Interviewer: The target is a helix-turn-helix domain-containing protein from the Terrabacteria group.

Target sequence: MTQAPSSSEELLQVLNALASPHRLRIIAALAGSRVYVSQLARQLQMNRPLLYMHLQRLEAAGLVTGTLETTRDGSSVKYFELVPFVLSLTPEAITEAMRSPQSEQVETGGAGTGGPQSGGSGEDKS

Starting minibinder: SKEFLREAFPALFKSYKRGASERTLVSHFRDMREMEGFEEVFEEALRSKNPEFRRFLRFLRARA

A model of the two together, with the target as the first chain:
């Protein structure tokens, strides 16, 4: 099941996370499997502080996740992997994101309470 | 956070000394500007005793 943004804020967060050639390269490097941070830094030729900055931005947007692993000798290593995602970016998807529930245009037949929220009469979509 | 930024500026300078392109350096710098606390940490970095580092930071500011 594809994940759709539930608001313009969530859509912008994902778009902002993807709006960097560095972060797109990181996503591409993770496409096949999880990758340890040390290997990812070497593969991308990126210093670890810069890499962590980008990984934090991707993780905050829900696009990657990091896992700390303890080795046999008691030291710790970290790897990252993609959170599976599909982004369908169309004028229709953007329009739907801008109709978030906080804009209050949603109605239902017998239950719609207006206030600033507006809603349709029981329709199941727009 | 500020701690990532404090480590990121020296790392960016290291990339510069290793021959990273202006496009790559400016692109990272623009990404760093979006982080909370950027202005405070940038001003701290400008007070470095290393004149080459200070010139580098001013160069990035002018390009970004």
């Amino acid at each position: 099941m594809t994940q759709a943004p539930s608001s313009s804020e969530e859509l912008l967060q994902v778009l902002n996370a993807l709006a960097s050639p560095h972060r797109l390269r990181i996503i591409a490097a993770l496409a096949g499997s999880r990758v340890y941070v040390s290997q990812l830094a070497r593969q991308l030729q990126m210093n670890r502080p810069l890499l962590y900055m980008h990984l934090q931005r991707l993780e905050a947007a829900g696009l990657v996740t990091g896992t700390l692993e303890t080795t046999r000798d008691g030291s710790s290593v970290k790897y990252f992997e993609l959170v599976p995602f599909v982004l369908s970016l169309t004028p229709e998807a953007i329009t739907e994101a801008m109709r978030s529930p906080q804009s209050e245009q949603v109605e239902t037949g017998g239950a719609g309470t207006g206030g600033p929220q507006s809603g349709g009469s029981g329709e199941d979509k727009s | 956070s500020k701690e990532f930024l404090r480590e990121a500026f020296p790392a960016l300078f290291k990339s510069y000394k290793r021959g990273a392109s202006e496009r790559t350096l400016v692109s990272h710098f623009r990404d760093m500007r979006e982080m909370e606390g950027f202005e405070e940490v940038f001003e701290e970095a400008l007070r470095s005793k290393n004149p080459e580092f200070r010139r580098f930071l001013r160069f990035l500011r002018a390009r970004a």

All structures and binding effects here are computed predictions, not measurements.

In the first trial, how do the binder mutations F to Y at position 4 and A to R at position 8 alter the interaction?

Designer: The predicted interaction is diminished. In the binder's first helix, F4 rests against target Y52 and Q56, while A8 grazes P49 and L50. The variant has no reliable placement, perhaps because arginine suits that nonpolar patch poorly.

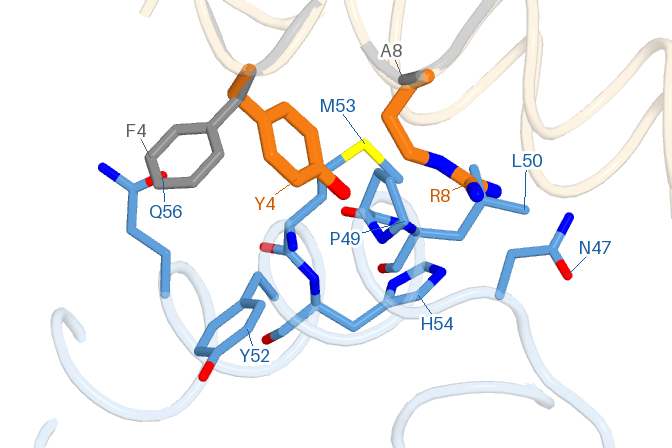
F to Y at position 4 and A to R at position 8, overlaid on the earlier pose, with old side chains gray, new ones orange, and target residues including L50 and Y52 blue. Dashes in these pictures mark polar contacts in a single prediction; the description keeps to bonds found in a majority of the models.

Interviewer: Do S to D at position 27 and H to V at position 28 make the binder stick better?

Designer: No, predicted binding is worse, with no settled pose. Both original second-helix residues touch target H22. Binder H28 also meets target M46 and L50 and hydrogen-bonds to H54, a bond valine's side chain cannot make.

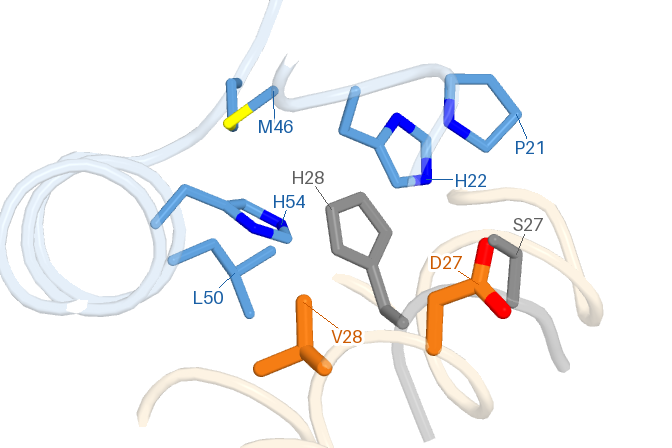
S to D at position 27 and H to V at position 28, near target H22 and H54.

Interviewer: Tighter or looser with A to F at position 8 and M to F at position 32?

Designer: Neither; predicted binding is about the same, so the baseline stays. Binder F8 reaches target L50 and M53, and binder F32 adds target H54 and R57. Contacts lost by binder E7, A11 and M35 may offset this.

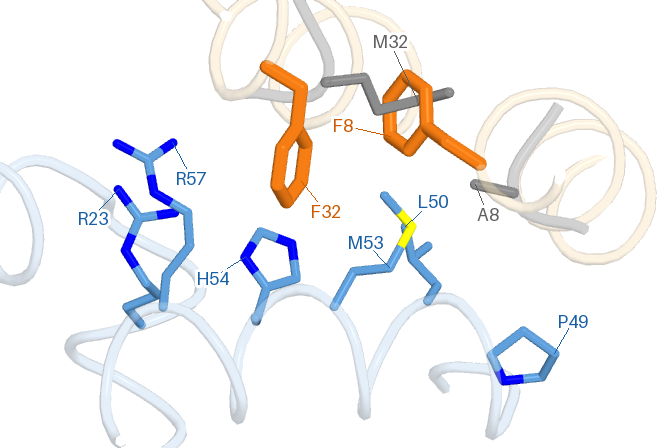
A to F at position 8 and M to F at position 32, near target M53.

Interviewer: Do E to W at position 7 and D to F at position 31 make the binder less effective?

Designer: Yes, less effective in the prediction, and its placement is uncertain. Binder E7 originally touches target P49. Binder D31 hydrogen-bonds to target S20 and forms a salt bridge with R23, chemistry phenylalanine cannot supply.

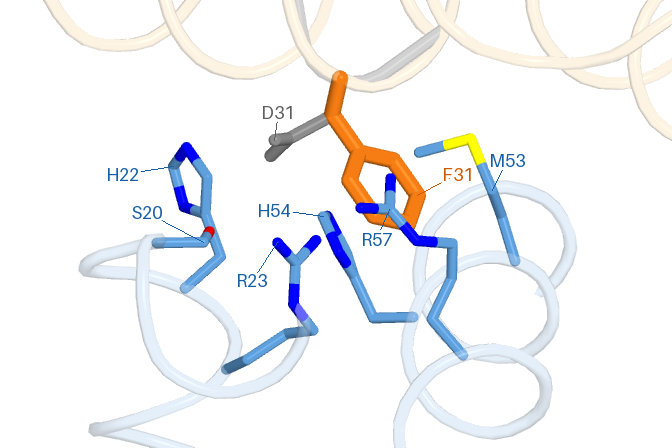
D to F at position 31, overlaid on the earlier pose near target S20 and R23.

Interviewer: Keep, cut or indifferent: M to L at position 32 and M to W at position 35?

Designer: Cut; modelled binding worsens and no dependable pose emerges. Both methionines lie against target M53, where branched leucine or bulky tryptophan may fit awkwardly.

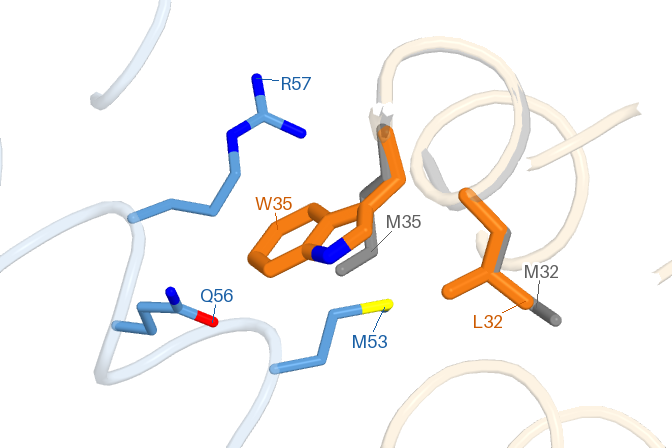
M to L at position 32 and M to W at position 35, overlaid on the earlier pose near target M53.

Interviewer: What do D to I at position 31 and M to Y at position 35 do?

Designer: They diminish the predicted interaction, leaving the pose unresolved. Isoleucine removes the charge facing target R23, while tyrosine replaces a flexible loop residue against target M53. Either could matter.

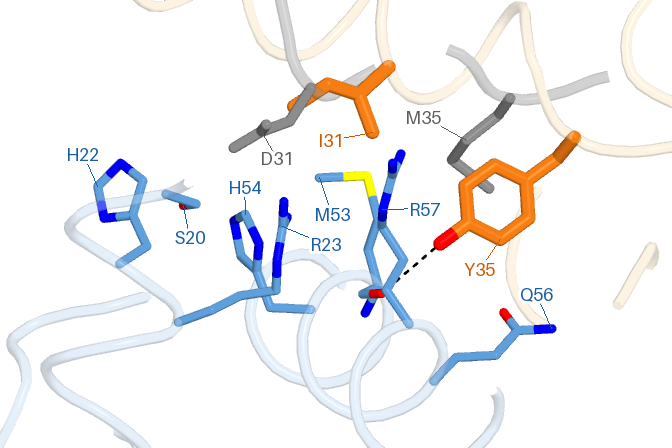
D to I at position 31 and M to Y at position 35, near target R23 and M53.

Interviewer: Do E to R at position 3 and F to L at position 4 help?

Designer: Yes, predicted binding improves, and this becomes the baseline. Binder position 3 makes no lasting contact either way, and L4 keeps target Q56 but loses Y52. The contacts don't explain the gain.

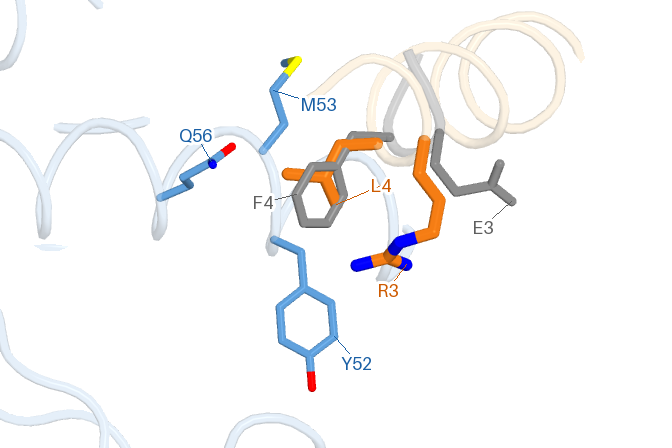
E to R at position 3 and F to L at position 4, with target Y52 and Q56.

Interviewer: Is binding tighter or looser with H to R at position 28 and E to A at position 34?

Designer: Far looser, as predicted, with no trustworthy pose. Arginine may not fit histidine's niche between target H22 and H54, and alanine cannot keep binder E34's salt bridge to target R57.

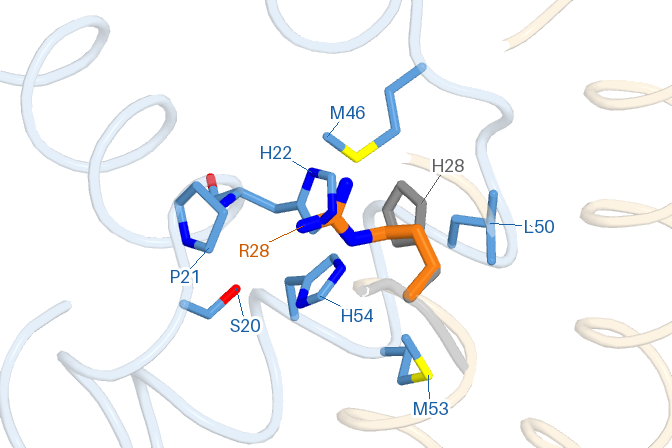
H to R at position 28, overlaid on the earlier pose near target H22 and H54.

Interviewer: Do L to F at position 4 and D to E at position 31 weaken the binder?

Designer: Yes, greatly, in the prediction, and the pose is uncertain. Phenylalanine is tolerated in the starting design, so suspicion falls on glutamate, which keeps the charge but may be too long beside target S20 and R23.

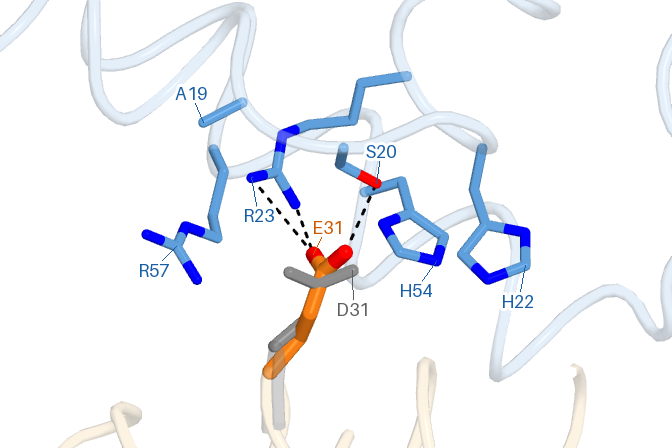
D to E at position 31, near target S20 and R23.

Interviewer: Your call on L to Y at position 4 and E to L at position 7?

Designer: Cut; computed binding worsens. Binder Y4 regains target Y52, binder L7 still touches target P49, and the backbone of binder S1 gains a hydrogen bond to target Q56. The decline isn't evident from these contacts.

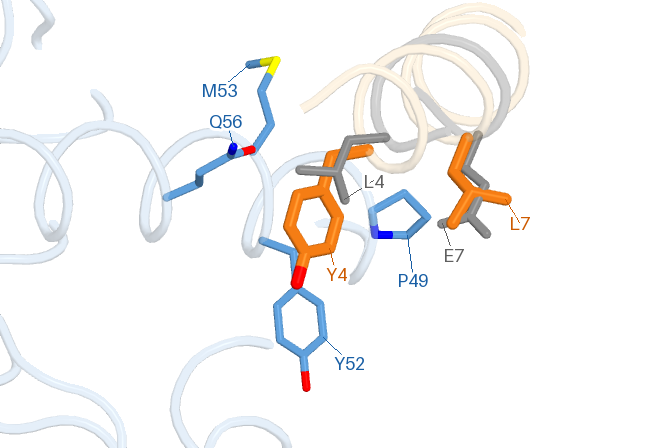
L to Y at position 4 and E to L at position 7, near target P49 and Y52.

Interviewer: How do E to N at position 7 and H to F at position 28 change the interaction?

Designer: It is predicted to be greatly diminished, with no clear placement. Phenylalanine keeps a ring but cannot hydrogen-bond to target H54, and asparagine may also disturb packing against target P49.

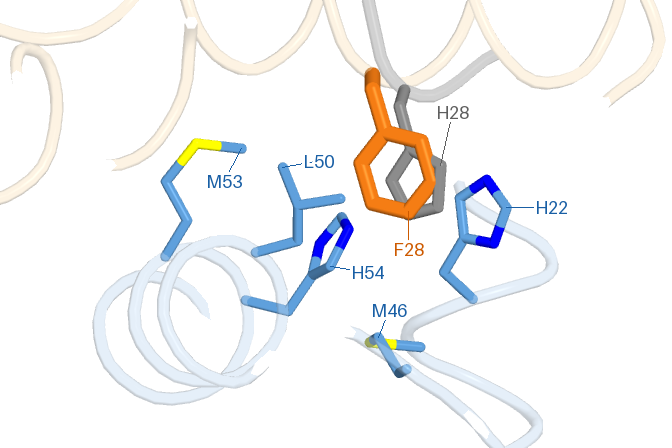
H to F at position 28, near target H22 and H54.

Interviewer: Does it stick better with L to Q at position 4 and D to V at position 31?

Designer: No, predicted binding is far worse, without a reliable pose. Glutamine puts a polar group where leucine meets target Q56, and valine cannot pair with target R23.

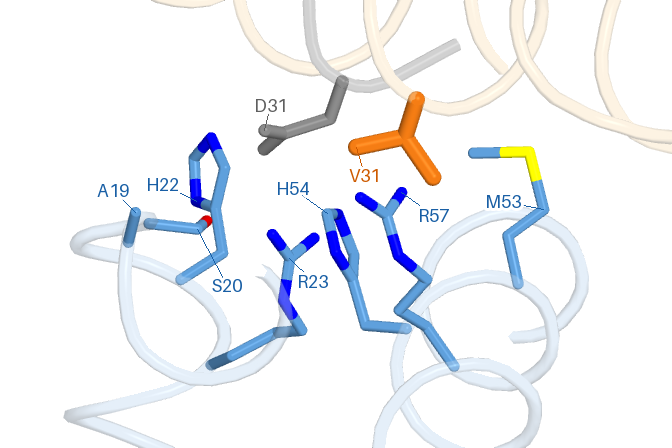
D to V at position 31, near target R23 and R57.

Interviewer: Tighter or looser with H to V at position 28 and D to E at position 31?

Designer: Far looser in the model, which cannot place it securely. Each mutation has appeared in another losing pair, and together they probably disrupt the polar network with target S20, R23 and H54.

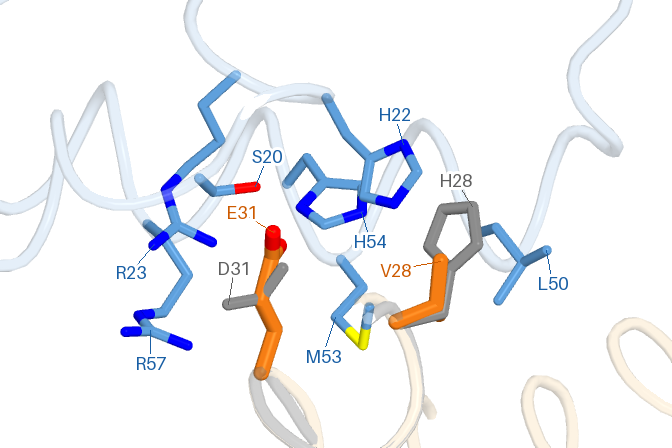
H to V at position 28 and D to E at position 31, overlaid on the earlier pose near target R23 and H54.

Interviewer: Is it less effective with L to F at position 4 and A to L at position 8?

Designer: No, it is predicted to be more effective, and becomes the baseline. Binder F4 now covers target P49, Y52 and M53, while binder L8 presses against target P49, L50 and M53, which alanine only brushes. Binder D31 loses its bond to target S20 but gains M53. Fuller hydrophobic packing plausibly explains the pair's gain.

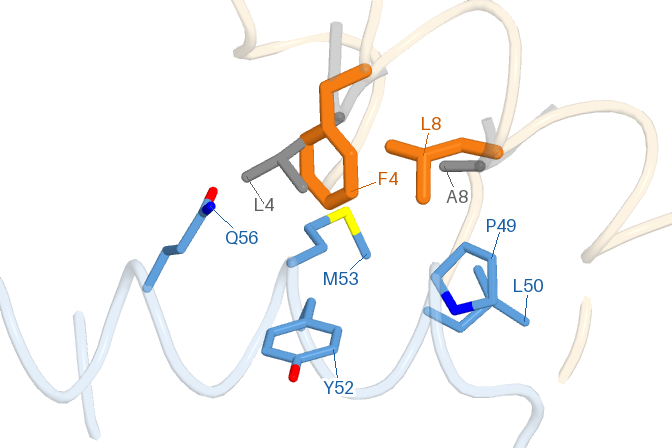
L to F at position 4 and A to L at position 8, near target P49 and M53.

Interviewer: Keep, cut or indifferent: F to H at position 4 and T to H at position 24?

Designer: Cut; predicted binding worsens. Binder H4 hydrogen-bonds to target Q56 and the P49 backbone, and binder H24 leans on target H22. These gains may not repay burying a more polar ring.

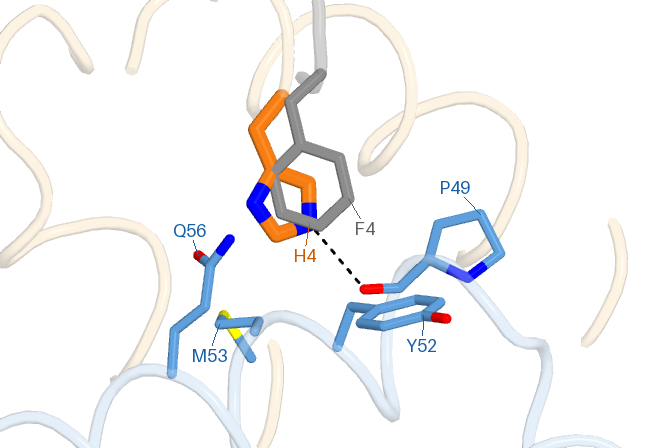
F to H at position 4, near target P49 and Q56.

Interviewer: What is the effect of A to K at position 20 and T to A at position 24?

Designer: The predicted interaction is greatly enhanced, giving a new baseline. In the binder's loop, K20 reaches target Q45 and hydrogen-bonds to its backbone, where alanine has no stable contact. Target H22, only grazed by binder T24, now bonds to the binder's A24 backbone and H28 instead of S27. Lysine's reach and alanine's small size may both help.

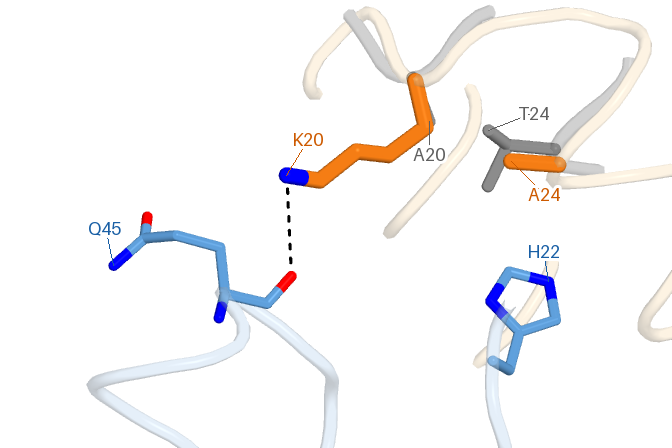
A to K at position 20 and T to A at position 24, near target Q45 and H22.

Interviewer: Do H to D at position 28 and M to F at position 32 improve binding?

Designer: No, predicted binding worsens, although binder F32 adds target L50. Binder D28 keeps the hydrogen bonds to target H22 and H54 but loses histidine's packing, and binder A24's backbone bond disappears. Hydrogen bonding alone seems insufficient here.

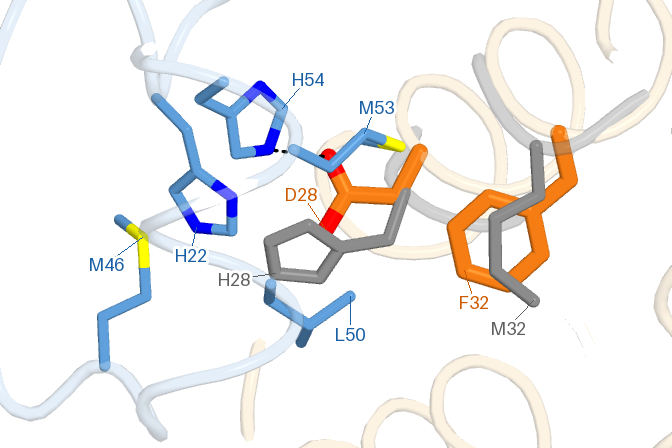
H to D at position 28 and M to F at position 32, near target H22, L50 and H54.

Interviewer: Tighter or looser with K to I at position 14 and K to M at position 20?

Designer: Looser, by prediction. Binder I14 loses a faint contact with target N47, binder R18 loses its bond there, and binder M20 no longer holds target Q45. Methionine is long but lacks lysine's hydrogen-bond donor, which may matter.

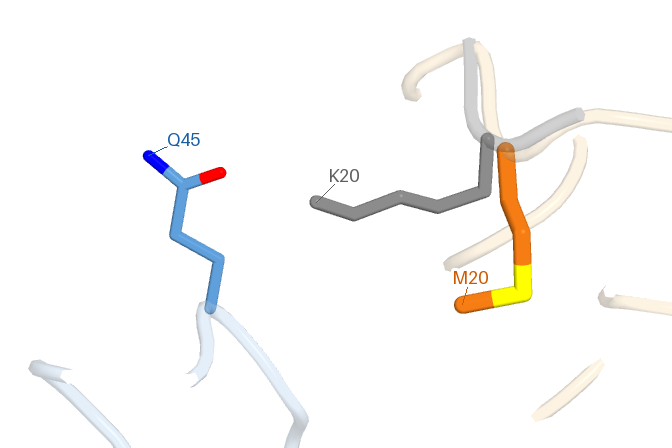
K to M at position 20, with target Q45.

Interviewer: Do H to L at position 28 and E to Q at position 34 make it less effective?

Designer: Yes, far less in the prediction, with no convincing pose. Leucine cannot reproduce the bonds to target H22 and H54, and glutamine lacks the charge that pairs with target R57.

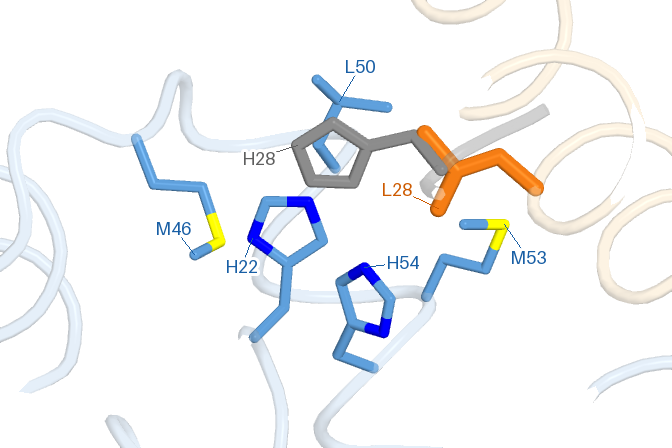
H to L at position 28, near target H22 and H54.

Interviewer: Which design is best overall?

Designer: The one carrying R3, L8, K20 and A24, with F4 restored. It has a confidently modelled interface and is predicted to bind far better than the start.

Final sequence: SKRFLRELFPALFKSYKRGKSERALVSHFRDMREMEGFEEVFEEALRSKNPEFRRFLRFLRARA

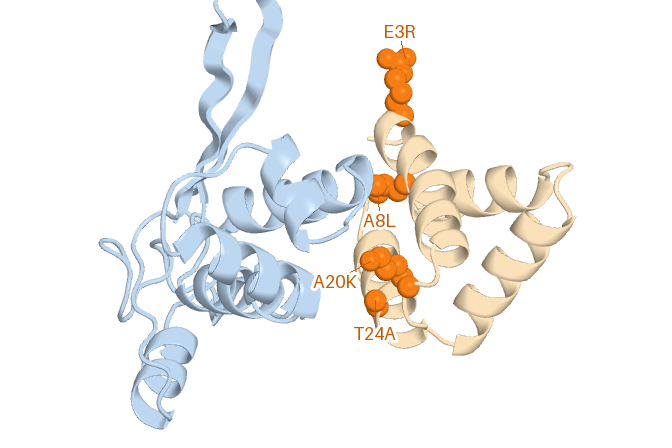
The final complex, with target pale blue, binder pale orange and side chains that differ from the start as orange spheres.

Interviewer: What does this target want from a binder?

Designer: The predictions favor hydrophobic side chains over target P49, L50, Y52 and M53, supplied by binder F4 and L8 alongside A11, L12, M32 and M35. Beside that patch, they favor hydrogen bonds to target N47 from binder S15, R18 and the A11 backbone, a long donor at binder position 20 for target Q45, and a small residue at position 24 beside target H22.

They also favor binder H28, which both packs and hydrogen-bonds between target H22 and H54, and acidic binder D31 and E34 facing target R23 and R57. Mutations come in pairs, so individual roles remain inferences. Still, every trial replacing binder H28 or D31 fares worse, even with glutamate at 31, so avoid those changes, along with polar groups at position 4 and loss of the charge at 34.